# Nanobody design against a putative Se/S carrier protein-like domain

The binder covers a surface with two characters: a largely hydrophobic patch of loop and strand, and a helical face rich in acidic side chains. The target is a putative Se/S carrier protein-like domain-containing protein from Bacillota, possibly a single domain of it, and the binder is a nanobody (VHH). All structures and binding effects here are a model's predictions, and none has been measured.

Target sequence: MEEYGLTTFKSTQFALQGESILKEEKIIFKTIPTPREVSQSCGLALLFGIDDIEEVKNLIEEKRLNIDGLYKYTKENHRAKAEKIL

Starting binder: QVQLVESGGGLVQPGGSLRLSCAASGFALNEFYNYWVRQAPGKGPEWLSHMNSTGRQIKYTDSVKGRFTISRDNAKNTLYLQMNSLKPDDTAVYYCVAEYPLDARITYWGQGTQVTVSS

In silico complex, binder last:
Amino acid sequence: MEEYGLTTFKSTQFALQGESILKEEKIIFKTIPTPREVSQSCGLALLFGIDDIEEVKNLIEEKRLNIDGLYKYTKENHRAKAEKIL
Amino acid sequence: QVQLVESGGGLVQPGGSLRLSCAASGFALNEFYNYWVRQAPGKGPEWLSHMNSTGRQIKYTDSVKGRFTISRDNAKNTLYLQMNSLKPDDTAVYYCVAEYPLDARITYWGQGTQVTVSS
Repeated sequence: MEEYGLTTFKSTQFALQGESILKEEKIIFKTIPTPREVSQSCGLALLFGIDDIEEVKNLIEEKRLNIDGLYKYTKENHRAKAEKIL
Repeated sequence: QVQLVESGGGLVQPGGSLRLSCAASGFALNEFYNYWVRQAPGKGPEWLSHMNSTGRQIKYTDSVKGRFTISRDNAKNTLYLQMNSLKPDDTAVYYCVAEYPLDARITYWGQGTQVTVSS
């Protein structure tokens, strides 16, 4: 079972700003196409480690990220689930 | 060429202190989650402490909380475990572990350092 943090965005511009902030904070991430389990956001999402969720949540609360949603994203046996945190 | 080397173990009396070091080479510790894990004779591994890549999120198991402190020096690429108020039950081989946040199959283990707490 693979577990991740995932942020989605309302626009590509917000996603690009998110990339810059995570790089600045030294949080390890990659940019992926928004998973189909969370299809109501823009086409880019940021994927990061499960143990970095609290740190990303703090950035959101500080208004440094403009997200559509924050999720726990899990993958097991070719299935994926997005559990909304914010 | 990837390597984690623990050091600083030894024999210490109950109530004493030790500081373990884990020097990493071939990769940067601050790009990985870092752990200390111990294994006592005849027992399974016990995951003692965790530090995320940034160093800002730290966790401890209840058995060591308040006595052990994880820290990292990014310039030296070295992880530390300060162990205070040592008890005979702390006797074990101590390992440092580095796990990549985006792919846990990329996980490195040191070879361990022995800590013995005895009168």

Numbering is sequential along each chain, with no antibody scheme applied. The target's patch comprises Ile28, Phe29, Phe48 and the adjacent Lys30, and its acidic face includes Glu25, Asp51, Asp52, Glu54 and Glu55. The binder meets the patch with CDR3 and the acids with CDR2, while CDR1 touches both. Each variant is built on and compared with the template, meaning the best design so far.

1. Incorporating glutamate 31 to methionine and threonine 54 to glutamine is predicted to reduce affinity sharply. In the template, Glu31 of CDR1 rests against target Ile28, while Thr54 of CDR2 touches target Ile27 and hydrogen bonds to Glu55. The variant cannot be placed reliably on the target. A longer glutamine may not fit where threonine does, but the two edits cannot be separated.

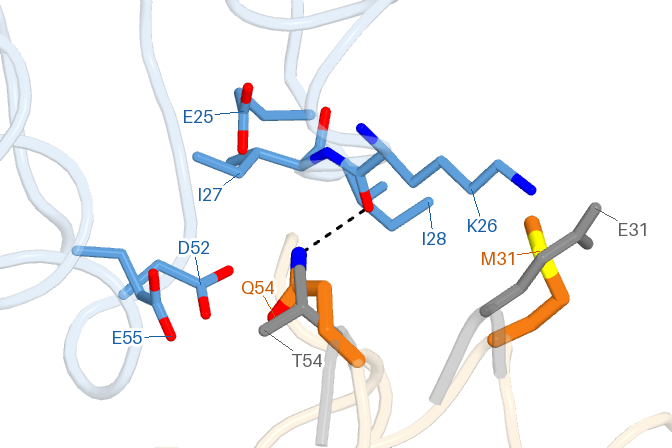
Threonine 54 to glutamine and glutamate 31 to methionine near target Ile27, Ile28 and Glu55, with old side chains gray, new ones orange and target residues blue. These views use one predicted model apiece and draw its polar contacts as dashes; the text follows the consensus of the predictions, so the two can differ.

2. Introduced into the binder, glutamate 31 to tyrosine gives improved predicted affinity. Both side chains lie against target Ile28. An aromatic ring plausibly suits that hydrocarbon better than a carboxylate does, and the edit also removes a negative charge near an acidic surface. This variant becomes the template.

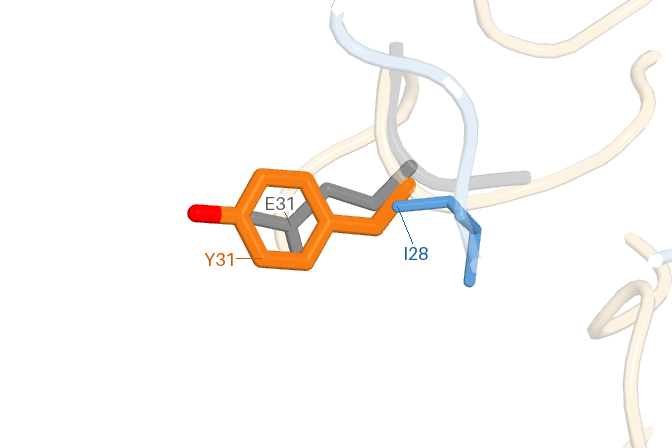
Glutamate 31 to tyrosine beside target Ile28.

3. For tyrosine 100 to phenylalanine, the predicted verdict is neutral. This CDR3 ring sits against target Ile28 with or without its hydroxyl, which suggests that the hydroxyl contributes little. The template keeps Tyr100.

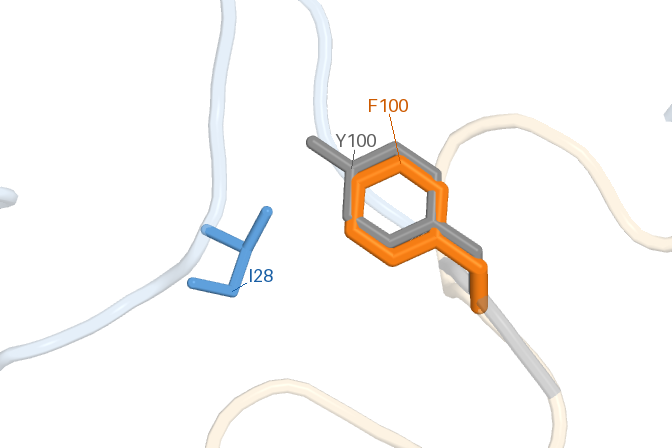
Tyrosine 100 to phenylalanine beside target Ile28.

4. Incorporating arginine 56 to tyrosine is expected to cut affinity steeply. In CDR2, Arg56 forms salt bridges with target Glu25 and Glu55 and hydrogen bonds to the Glu25 backbone. Tyrosine keeps only the packing against Glu55. Binder Asn52 gains a hydrogen bond to the target's Asp51 backbone, but Tyr33 loses one to the Asp52 backbone and Thr54 leaves Ile27. Giving up a positive charge beside so many acids is a likely cost, and the edit is dropped.

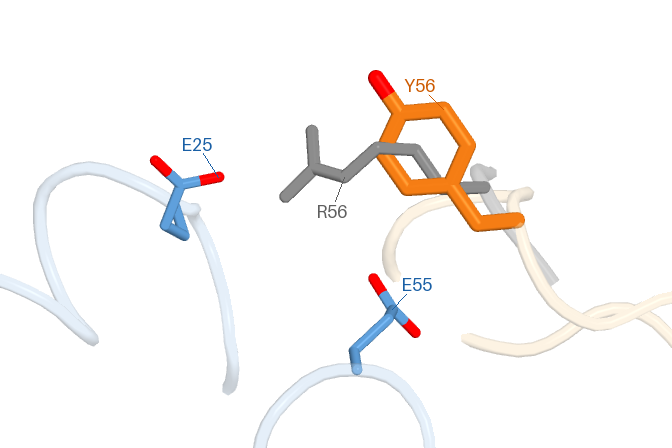
Arginine 56 to tyrosine beside target Glu25 and Glu55.

5. Introduced together, arginine 56 to tyrosine and tyrosine 100 to phenylalanine give a badly compromised predicted affinity. The salt bridges to target Glu25 and Glu55 disappear again, while binder Phe100 stays on target Ile28. Given variants 3 and 4, the loss most likely comes from position 56.

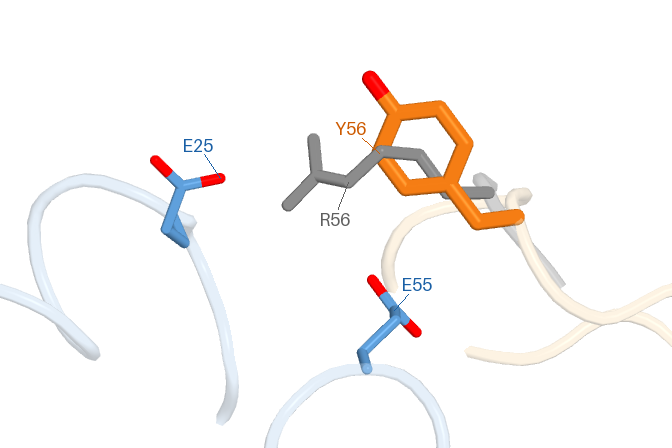
Arginine 56 to tyrosine in variant 5, with target Glu25 and Glu55.

6. For arginine 56 to tyrosine with arginine 105 to glutamate, the computed verdict is a large loss. Binder Tyr56 again merely rests on target Glu55. Position 105, in CDR3, makes no lasting contact with either side chain. The charge reversal there offers no rescue and leaves the binder more negative.

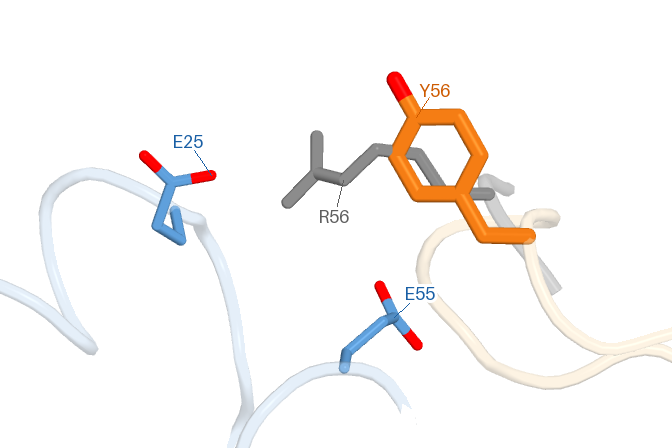
Arginine 56 to tyrosine in variant 6, with target Glu25 and Glu55.

7. Incorporating leucine 102 to isoleucine is predicted to weaken binding greatly. Leu102 of CDR3 lies against target Ile28, Phe29, Lys30 and Phe48, and in this template its backbone hydrogen bonds to target Tyr4. Isoleucine keeps those packing partners but loses the hydrogen bond. Binder Asp103 also comes close to the like-charged target Glu2, and binder His50 and Thr54 lose packing against Asp51 and Ile27, respectively. Branching next to the backbone may shift how the loop sits, so the template keeps leucine.

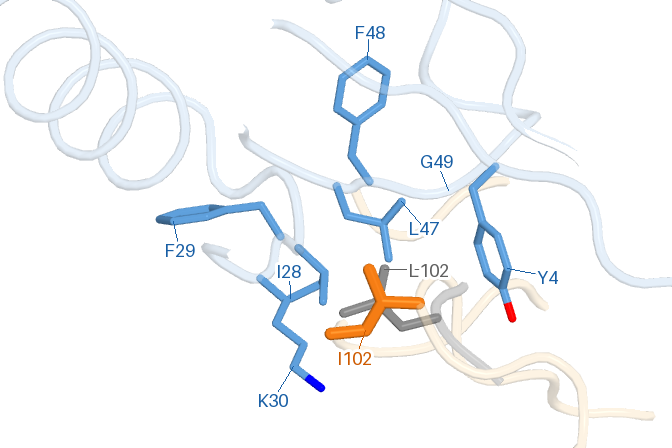
Leucine 102 to isoleucine among target Tyr4, Ile28, Phe29, Lys30 and Phe48.

8. Introduced into the binder, tyrosine 33 to aspartate and glutamine 57 to glutamate give much poorer predicted affinity. Tyr33 of CDR1 hydrogen bonds to the target backbone from Gly49 to Asp52 and to the Asp52 side chain, and packs along the same stretch. Gln57 of CDR2 touches target Glu54. No dependable binding arrangement emerges for the variant, which is consistent with losing the ring and aiming two carboxylates at an acidic face.

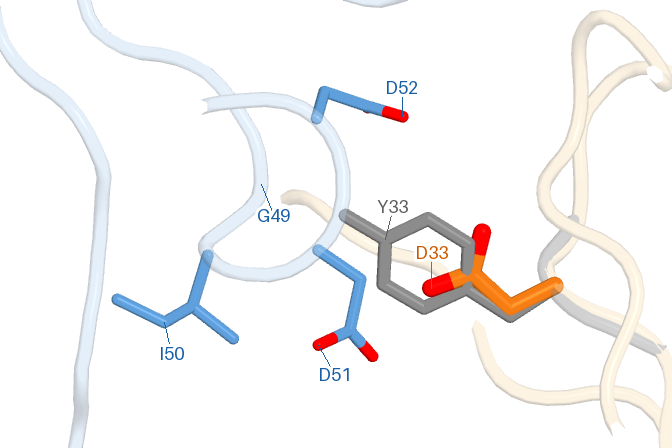
Tyrosine 33 to aspartate, laid onto the earlier design's pose, near target Gly49, Ile50, Asp51 and Asp52.

9. For arginine 56 to tyrosine with leucine 102 to isoleucine, the predicted verdict is a heavy loss. The model finds no convincing placement, so new contacts cannot be read. Each edit is unfavorable alone on this template, and together they alter the hold on both the target's acids and its hydrophobic patch.

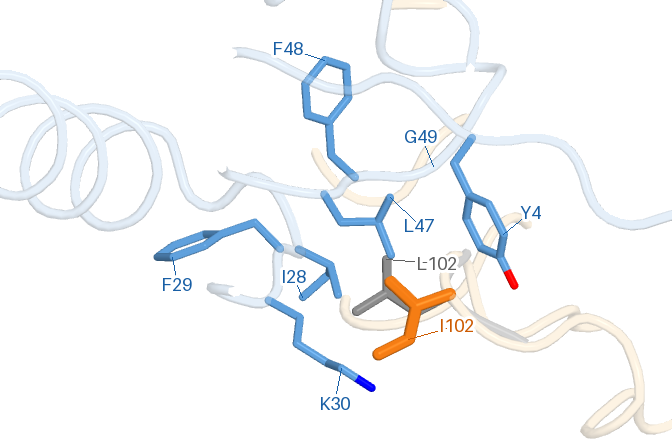
Leucine 102 to isoleucine, laid onto the earlier design's pose, near target Ile28, Phe29, Lys30 and Phe48.

10. Incorporating tyrosine 31 to glutamate and tyrosine 33 to serine is expected to lower affinity severely. Binder Glu31 only grazes target Ile28, and Ser33 trades the tyrosine's hydrogen bond network for a glancing contact with target Asp51. Serine has a hydroxyl but probably lacks the reach to use it here. The pair also undoes the favorable edit of variant 2, so both changes may contribute.

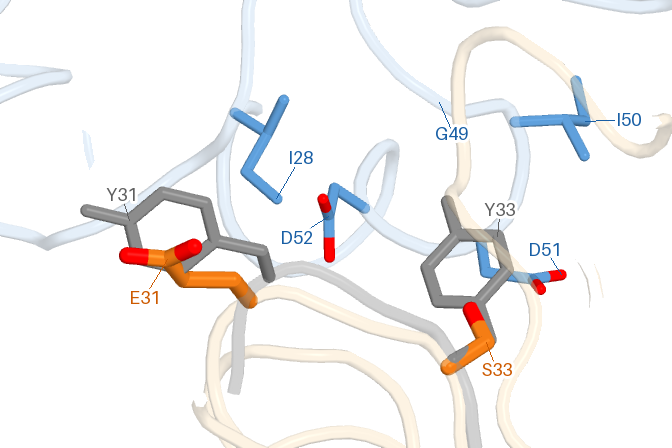
Tyrosine 33 to serine and tyrosine 31 to glutamate near target Ile28 and Gly49 to Asp52.

11. Introduced together, serine 53 to aspartate and arginine 56 to lysine give a greatly diminished predicted affinity. In the template, Ser53 of CDR2 just brushes target Ile28 and Asp52, and Arg56 bridges Glu25 and Glu55. The variant's position on the target is uncertain. Lysine preserves the charge with less hydrogen bonding capacity, while aspartate would put an acid beside target Asp52. Either could matter.

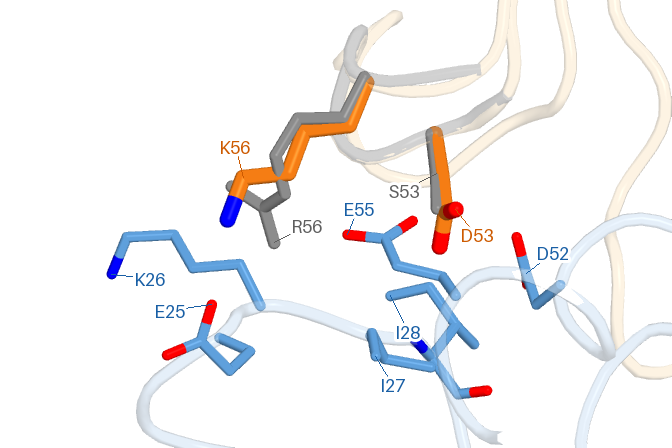
Arginine 56 to lysine and serine 53 to aspartate, laid onto the earlier design's pose, near target Glu25, Ile28, Asp52 and Glu55.

12. For proline 101 to tryptophan with leucine 102 to phenylalanine, the modelled verdict is a major loss. Both original CDR3 residues press on target Ile28, with leucine extending across the rest of the patch. The variant yields no trustworthy complex. Two large rings may overfill the site, and removing proline may loosen the loop.

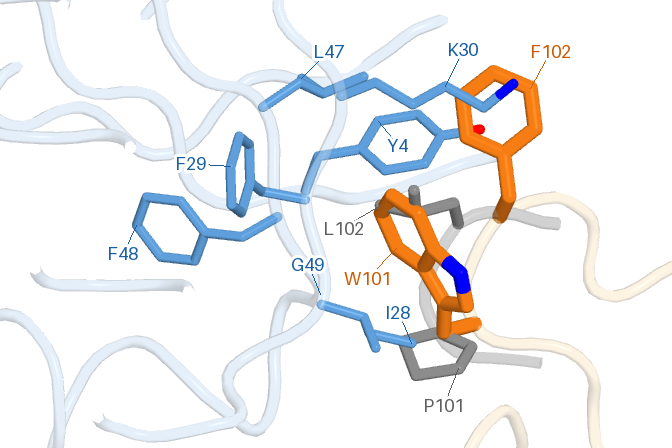
Leucine 102 to phenylalanine and proline 101 to tryptophan near target Ile28, Phe29, Lys30 and Phe48.

13. Incorporating tyrosine 31 to arginine and tyrosine 33 to isoleucine is predicted to reduce affinity substantially. Binder Arg31 maintains the contact with target Ile28, but Ile33 scarcely reaches Asp51 and has no side-chain hydrogen bond to offer. Binder Gln57 gains packing against target Glu55, while His50 loses it against Asp51. The contacts point toward position 33, though neither edit is isolated.

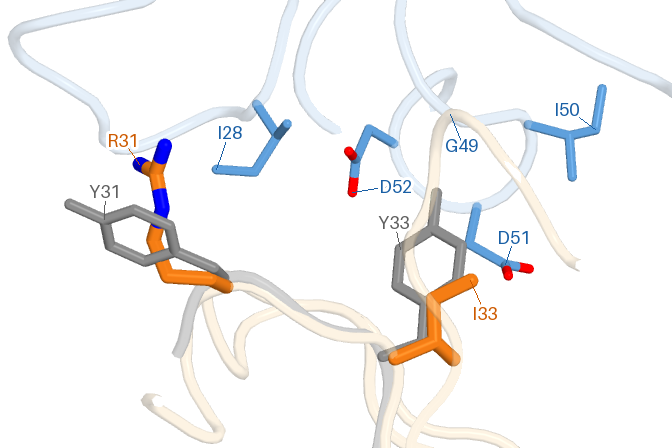
Tyrosine 33 to isoleucine and tyrosine 31 to arginine near target Ile28 and Gly49 to Asp52.

14. Introduced into the binder, proline 101 to histidine gives far weaker predicted affinity. Proline sits against target Ile28, whereas the histidine variant has no well-defined placement. As a single edit, this marks position 101 as sensitive, presumably because proline is compact and restrains the CDR3 backbone.

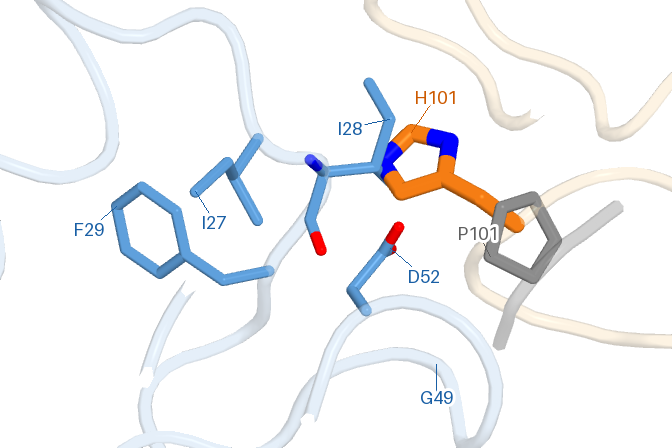
Proline 101 to histidine, laid onto the earlier design's pose, near target Ile27, Ile28, Phe29, Gly49 and Asp52.

15. For arginine 56 to tyrosine with glutamate 99 to lysine, the predicted verdict is a gain. The salt bridges go, but binder Tyr56 now lies along the target helix against Glu54, Glu55 and Asn58. As in variant 4, binder Asn52 gains a hydrogen bond to the Asp51 backbone and Tyr33 loses one to the Asp52 backbone. Binder His50 also stops packing against Asp51. Only the edit at 99 separates this variant from variant 4, yet that CDR3 position has no persistent target contact before or after. It may act indirectly, by more than replacing the lost positive charge or by reshaping the loop. Both edits enter the template.

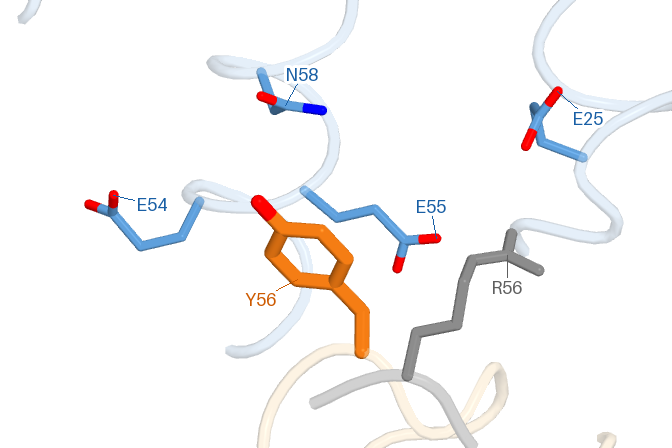
Arginine 56 to tyrosine in variant 15, with target Glu25, Glu54, Glu55 and Asn58.

16. Incorporating glutamine 57 to lysine is expected to leave affinity about the same. In this template, Gln57 rests on target Asp51, and lysine keeps that contact while adding a salt bridge. The cost of drawing two charges partly out of water may cancel the benefit. The edit is not carried forward.

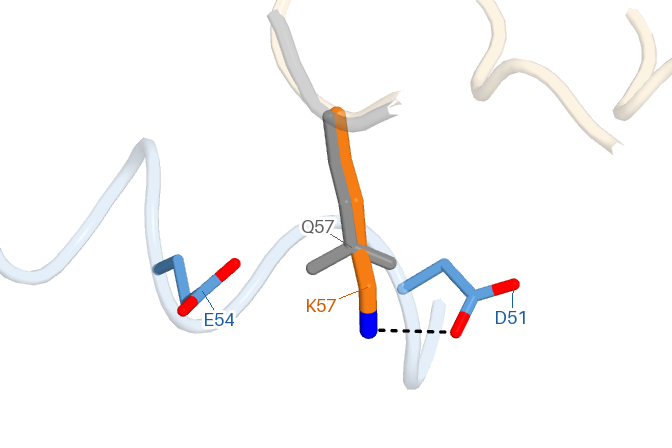
Glutamine 57 to lysine beside target Asp51 and Glu54.

17. Introduced together, tyrosine 31 to arginine and glutamine 57 to leucine give higher predicted affinity. Binder position 31 still meets target Ile28 and position 57 still meets Asp51, so the contacts do not explain the gain. Arginine may supply useful positive charge while its aliphatic stem packs, and leucine may shed water more easily than glutamine. Neither can be credited alone, and both join the template.

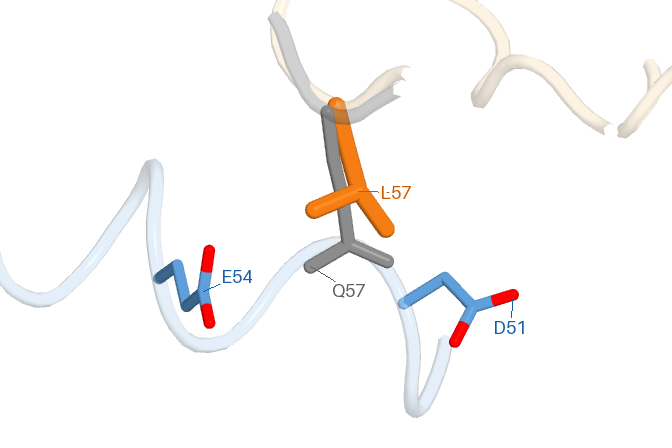
Glutamine 57 to leucine beside target Asp51 and Glu54.

18. For tyrosine 33 to glycine with alanine 104 to aspartate, the computed verdict is a loss. Glycine gives up the hold that Tyr33 has on target Gly49 to Asp52, and position 104 in CDR3 has no stable contact either way. Binder His50 regains packing against target Asp51, but Asn52 loses a hydrogen bond to Glu55. The missing ring is the likelier cause, although the added acid may contribute. The template is unchanged.

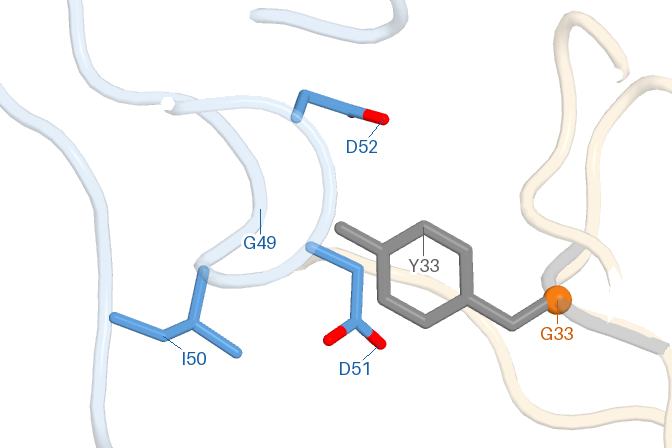
Tyrosine 33 to glycine near target Gly49, Ile50, Asp51 and Asp52.

19. Incorporating tyrosine 100 to phenylalanine into the current template is predicted to make little difference to affinity. The ring stays against target Ile28, as in variant 3, again suggesting a dispensable hydroxyl. Tyr100 remains.

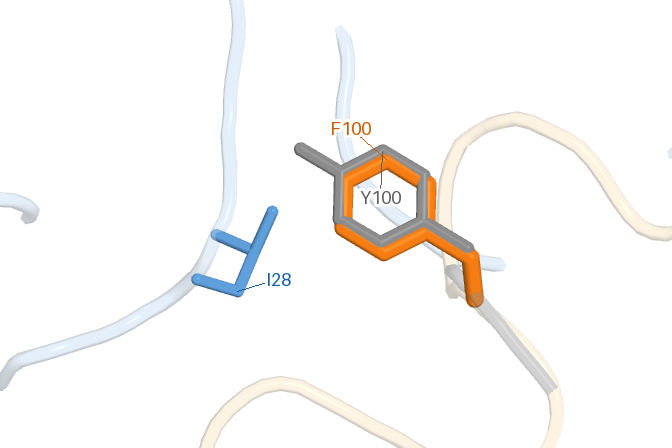
Tyrosine 100 to phenylalanine in variant 19, beside target Ile28.

The best design is variant 17, which differs from the start by Arg31, Tyr56, Leu57 and Lys99. It is predicted to bind far better than the starting binder, and its interface is modelled with confidence.

Final binder: QVQLVESGGGLVQPGGSLRLSCAASGFALNRFYNYWVRQAPGKGPEWLSHMNSTGYLIKYTDSVKGRFTISRDNAKNTLYLQMNSLKPDDTAVYYCVAKYPLDARITYWGQGTQVTVSS

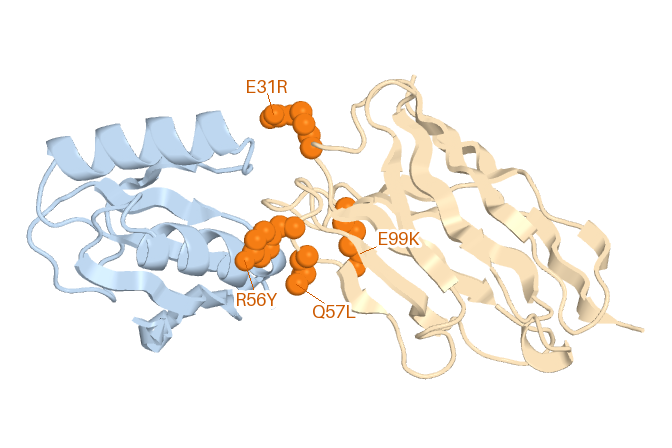
The final complex, with the target pale blue, the binder pale orange and the side chains that differ from the start as orange spheres.

On the target's hydrophobic patch, the predictions favor a close fit from binder Pro101 and Leu102, with tyrosine or phenylalanine at 100. Even isoleucine at 102 is poorly tolerated. Binder position 31 needs a side chain that can lie against target Ile28: tyrosine improves on glutamate, and arginine does well alongside Leu57.

On the acidic face, they favor binder Tyr33, whose ring and hydroxyl engage target Gly49 to Asp52. Every variant replacing it fares worse, though each carries a second edit. Binder His50, Asn52 and Thr54 supply hydrogen bonds to target Asp51, Asp52 and Glu55, and only Thr54 among them is varied, in an unfavorable pair. Position 56 suits either arginine, for its salt bridges, or tyrosine laid along the helix, which succeeds only together with Lys99.

The predictions argue against larger rings at binder positions 101 and 102, smaller residues at 33, and probably added acids, since every variant introducing one loses ground, always with another edit present. Positive charge appears useful overall, but an extra salt bridge alone does not guarantee a predicted gain.